# Fitting a nanobody to a response regulator

How does a protein grip a surface that is both oily and charged? Our site has exposed leucines and isoleucines on a helix, with aspartates to one side and arginines to another. A binder must cover hydrocarbon without stranding those charges away from water.

The target is a response regulator transcription factor from Paenarthrobacter: MSSPAVGGSAAIGHRAVVIEDDADIALLITIIMESMGYVVRTAQTGPAGIRAVQAVKPAVITTDLGLPGMTGLDVIAAIREYSDAPILVVSANHDPAAVELALRAGASGFLPKPFRPQALRSHVAGLDRGVMTSAQGEA

Our starting nanobody is: EVKLVESGGGLVQPGGSLRLSCAASGSDTSLLIMGWYRQTPGKQRDLVADIYPGGLTDYGDSVKGRFTISRDNTKNTVYLQMNSLKPEDTAVYYCYGFNRRAEEYWGQGTQVTVSS

Every structure and outcome here comes from computation, not from the bench. Numbering runs sequentially along each chain, with no antibody scheme. Each variant is built on, and compared with, the best design so far, which we call the template.

## CDR2 and its neighbors

We begin with two replacements, L to F at position 31 and Y to F at position 52, which likely make a tighter binder. Position 31, in CDR1, has no lasting contact either way. In CDR2, Y52 lies against target P114 and F115 and hydrogen-bonds to the F115 backbone. F52 gives up that bond but also reaches target I25, L28 and K113. A ring without a hydroxyl may suit this oily patch, though we cannot separate the replacements. Both enter the template.

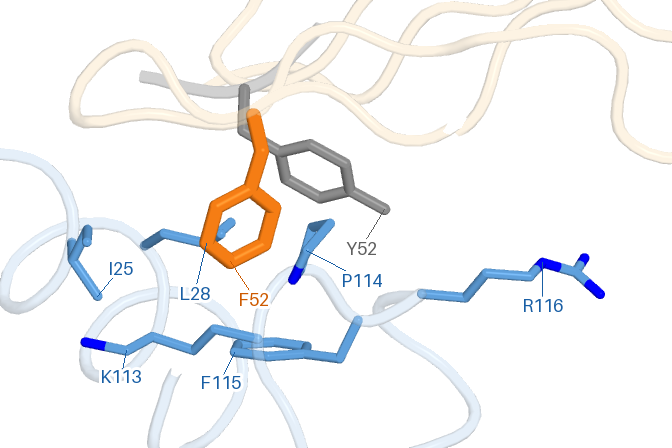
Y to F at position 52, with the old side chain gray, the new one orange, and target residues including I25, L28, P114 and F115 blue. Each close-up shows one of several predicted models, with close polar atoms joined by dashes; the text follows the consensus of the predictions, so the two can differ.

With G to R at position 54 and L to I at position 56, predicted binding strength shrinks sharply. The original residues only graze the target, around D22, D24 and I25 and around I25, K113 and P114, respectively. The variant cannot be placed reliably, leaving no contacts to explain the loss.

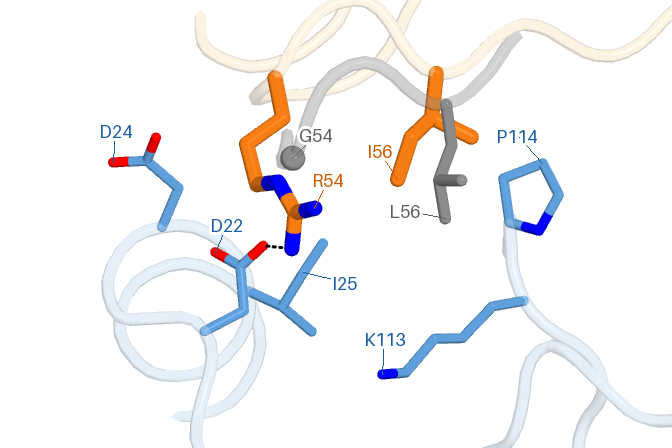
G to R at position 54 and L to I at position 56, near target D22, D24 and I25.

The binder bearing F to M at position 52, P to R at position 53 and F to W at position 98 is predicted to engage far less tightly. In the template, all three touch target L28, with F98 of CDR3 also covering target I32 and P117. No trustworthy arrangement emerges; perhaps too much of the nonpolar contact changes at once.

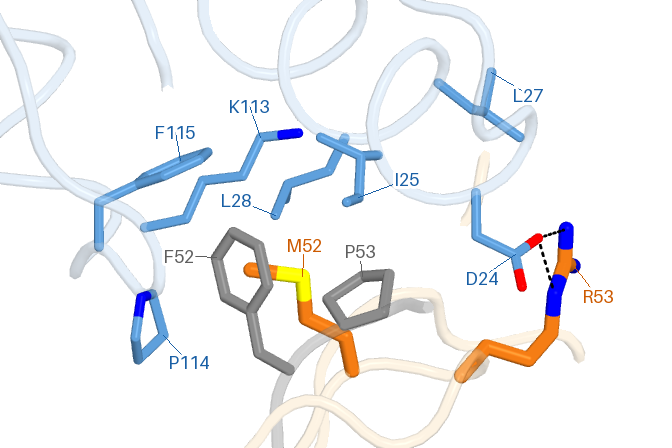
F to M at position 52 and P to R at position 53, beside target D24, I25 and L28.

With F to N at position 52, F to Y at position 98 and R to G at position 101, modelled recognition is much poorer. R101 only brushes target I31, while both phenylalanines give way to more polar groups facing hydrocarbon. That could be costly, but the placement is too uncertain to tell.

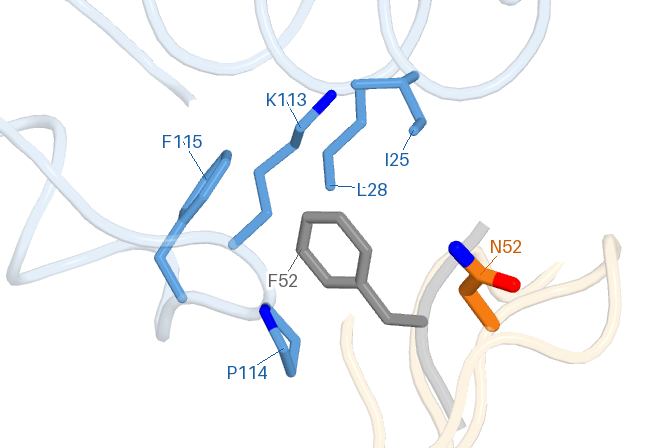
F to N at position 52, overlaid on the template's pose, near target I25, L28 and F115.

Given G to A at position 54 alone, the nanobody is expected to bind far less readily. Glycine skims target D22, D24 and I25; alanine skims only D24, and framework Y37 picks up target R116. These small changes do not explain so large a loss.

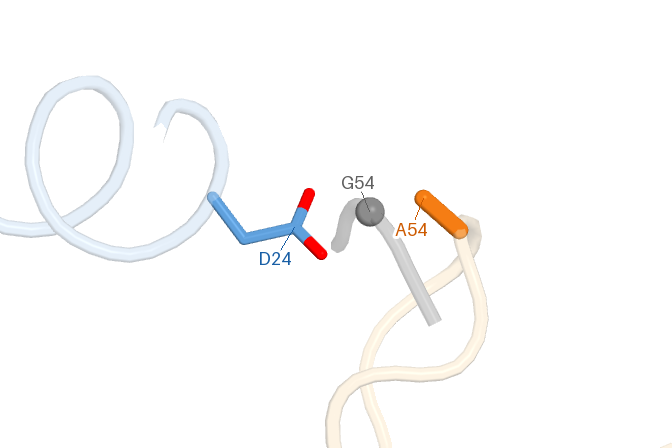
G to A at position 54 near target D24, with the old binder overlaid on the new pose.

For L to R at position 56, the prediction is improved binding. Where leucine hardly meets the target, arginine forms a salt bridge with D22, makes a backbone hydrogen bond with D24, and rests against D24 and I25. Its positive tip and long hydrocarbon stem plausibly suit this mixed surface. The binder shifts: F52 leaves target K113, P114 and F115, while framework L47 meets P114. R56 joins the template.

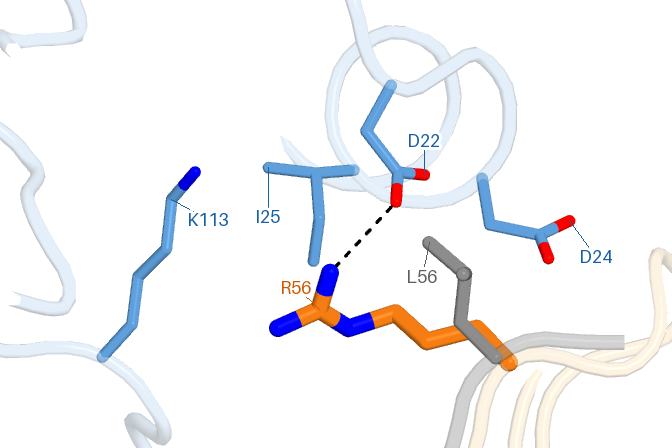
L to R at position 56 beside target D22, D24 and I25, with the old binder overlaid on the new pose.

T to V at position 29 with G to S at position 54 likely leaves the binder neither tighter nor looser. Position 29 stays out of contact. Serine hydrogen-bonds to target D24, as glycine does through backbone, while binder L32 loses target L27 and L28. We keep the template.

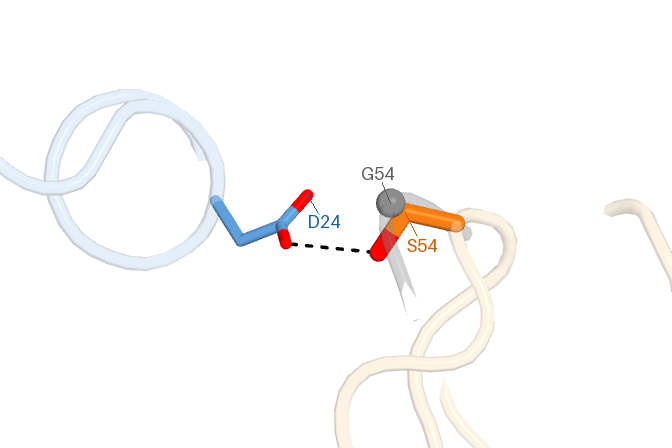
G to S at position 54, next to target D24.

With R to S at position 56, computed binding strength falls steeply. Serine keeps none of arginine's contacts, including the bridge to target D22, and the binder moves. It is presumably too short, and it lacks the charge.

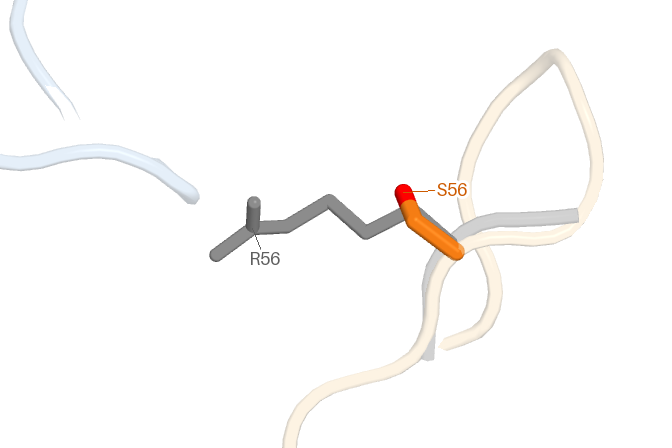
R to S at position 56, with the old binder overlaid on the new pose and no target residue near enough to draw.

## CDR1, CDR3 and the target's helices

The binder carrying I to W at position 33 and E to Q at position 104 is predicted to hold far less tightly. In the template, I33 touches target L28, and E104 forms a salt bridge with target R116. Tryptophan may crowd the interface and glutamine removes the charge, but without a dependable structure we cannot apportion blame.

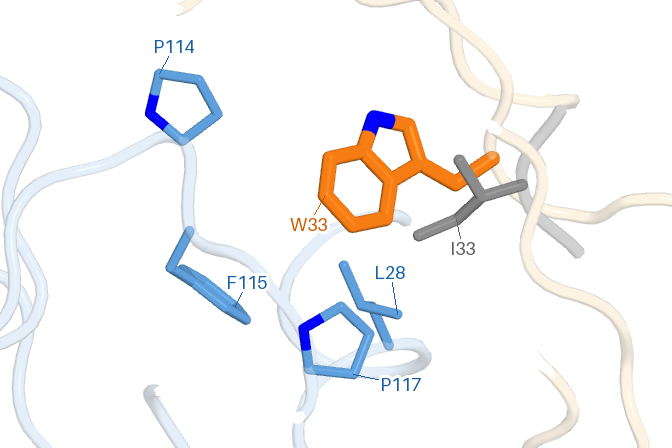
I to W at position 33, near target L28, F115 and P117.

With D to G at position 28, G to S at position 54 and R to Y at position 100, predicted recognition improves. Position 28 makes no persistent contact before or after. S54 maintains hydrogen bonding to target D24, and Y100, like arginine, lies against target I31. A ring may cover isoleucine better, though no variant isolates that replacement. All three are carried forward.

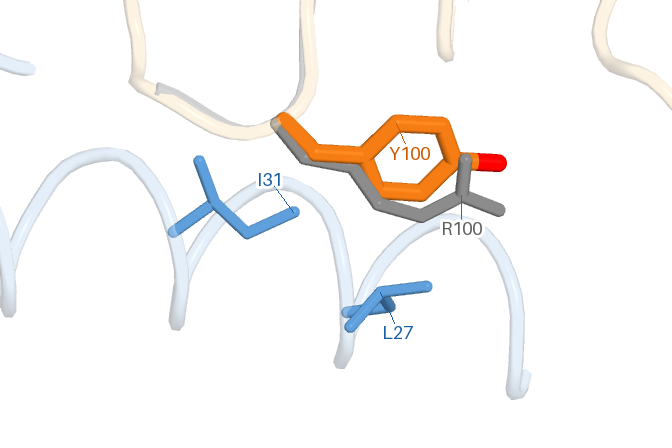
R to Y at position 100, beside target L27 and I31.

Given A to L at position 102, the nanobody is expected to bind much less readily. Alanine lightly touches target I31, S35 and R121. Leucine settles against I31 and S35, but binder F98 loses target I31 and I32, and Y100 loses I31. The added bulk seems to displace the rings.

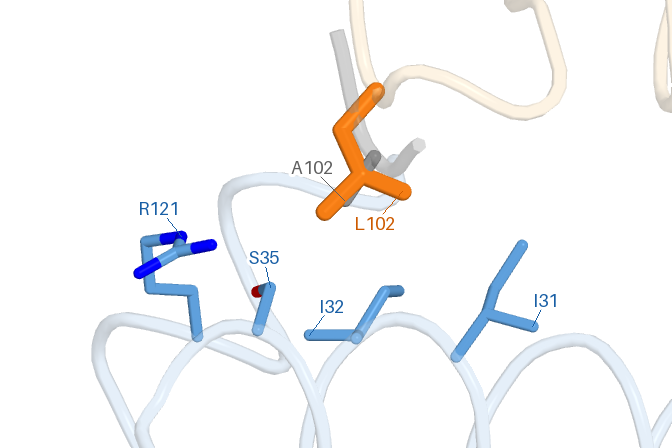
A to L at position 102, among target I31, I32, S35 and R121.

## The acidic edge and the CDR3 tip

For R to I at position 56, the prediction is greatly weakened binding. The salt bridge to target D22 disappears, and isoleucine only grazes D22 and D24. Hydrocarbon alone appears insufficient here.

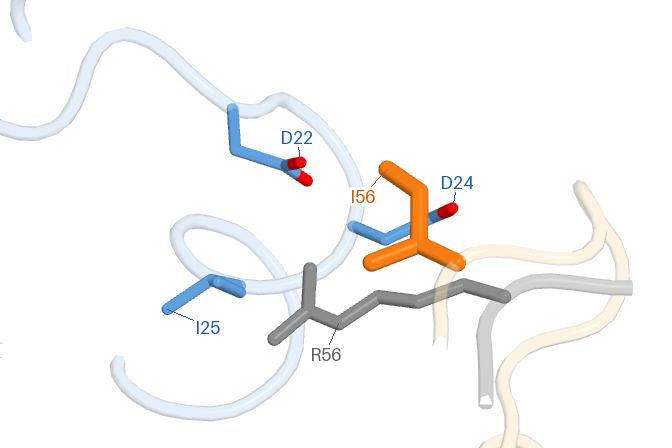
R to I at position 56, near target D22, D24 and I25.

R to K at position 56 likely leaves binding about where it is. Lysine preserves the bridge to target D22 and the contact with D24 and I25, suggesting that reach and positive charge are what count. The template retains arginine.

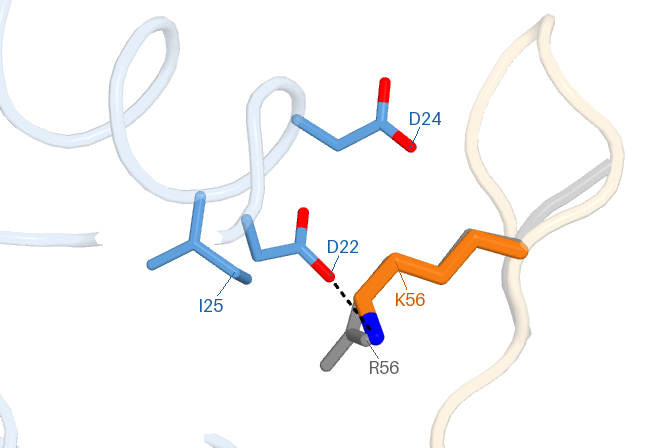
R to K at position 56, near target D22, D24 and I25.

With S to R at position 54, Y to M at position 96 and N to L at position 99, predicted binding strength drops. R54 turns the hydrogen bond with target D24 into a salt bridge. However, M96 loses most of tyrosine's contact with target P117, and L99 loses asparagine's faint touch on target I31. Losing the ring may outweigh the bridge, though the effects are entangled.

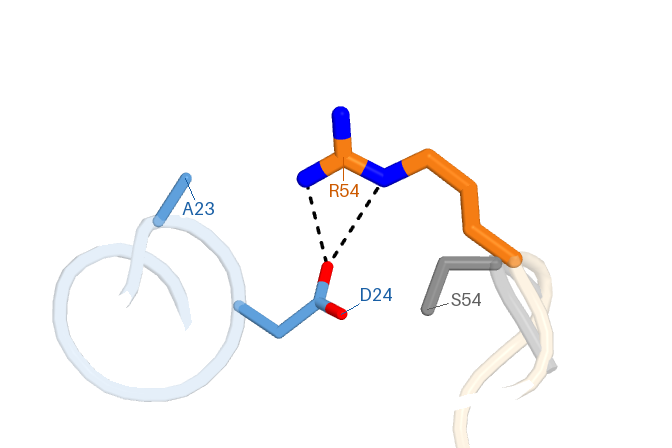
S to R at position 54, beside target A23 and D24.

The binder bearing S to K at position 54 and A to E at position 102 is modelled to engage far less tightly. K54 reaches target D24 without a salt bridge. E102 bridges to target R121, hydrogen-bonds to S35 and lies against I31 and I32. Yet binder F98 loses those isoleucines, Y96 loses target P117, and R56 nears the like-charged target K113. As with leucine, a larger residue at 102 may dislodge F98.

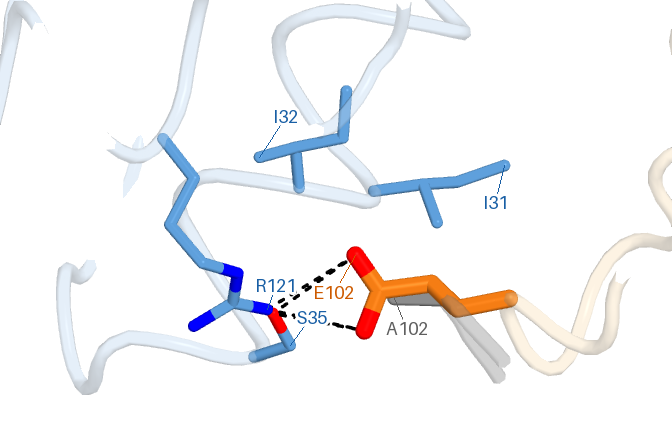
A to E at position 102, among target I31, I32, S35 and R121.

## What the surface asks for

The best design carries G28, F31, F52, S54, R56 and Y100. It has a confidently modelled interface and is predicted to bind far better than the starting nanobody.

Its sequence is: EVKLVESGGGLVQPGGSLRLSCAASGSGTSFLIMGWYRQTPGKQRDLVADIFPSGRTDYGDSVKGRFTISRDNTKNTVYLQMNSLKPEDTAVYYCYGFNYRAEEYWGQGTQVTVSS

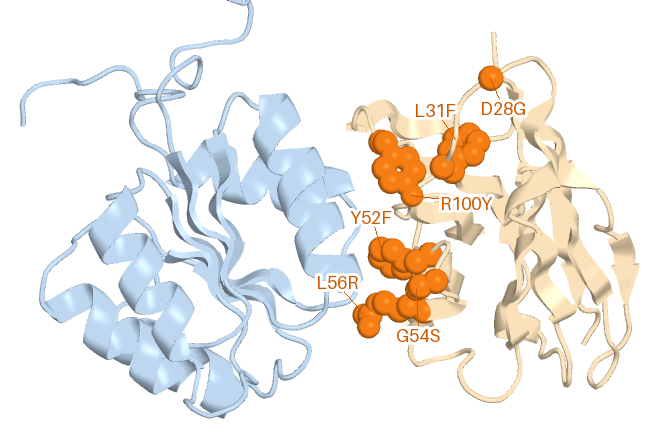
The final complex, with the target pale blue, the binder pale orange, and side chains that differ from the start as orange spheres.

The predictions favor a nonpolar center. Binder L32, I33, F52 and F98 gather around target L28, F98 and Y100 cover target I31, and Y96 and F98 meet target P117. At the edges, they favor a long, positive side chain at 56 for target D22, the best-isolated preference here. Binder E104 pairs with target R116, which framework Y37 and W106 also touch, while binder L47 and D58 meet target P114.

Position 54 accepts glycine or serine, hydrogen-bonded to target D24, whereas variants with alanine, lysine or arginine there fare worse. The predictions favor keeping 102 small and avoiding serine or isoleucine at 56. Above all, they caution against adding a contact, even a salt bridge, at the cost of the aromatic contacts already in place.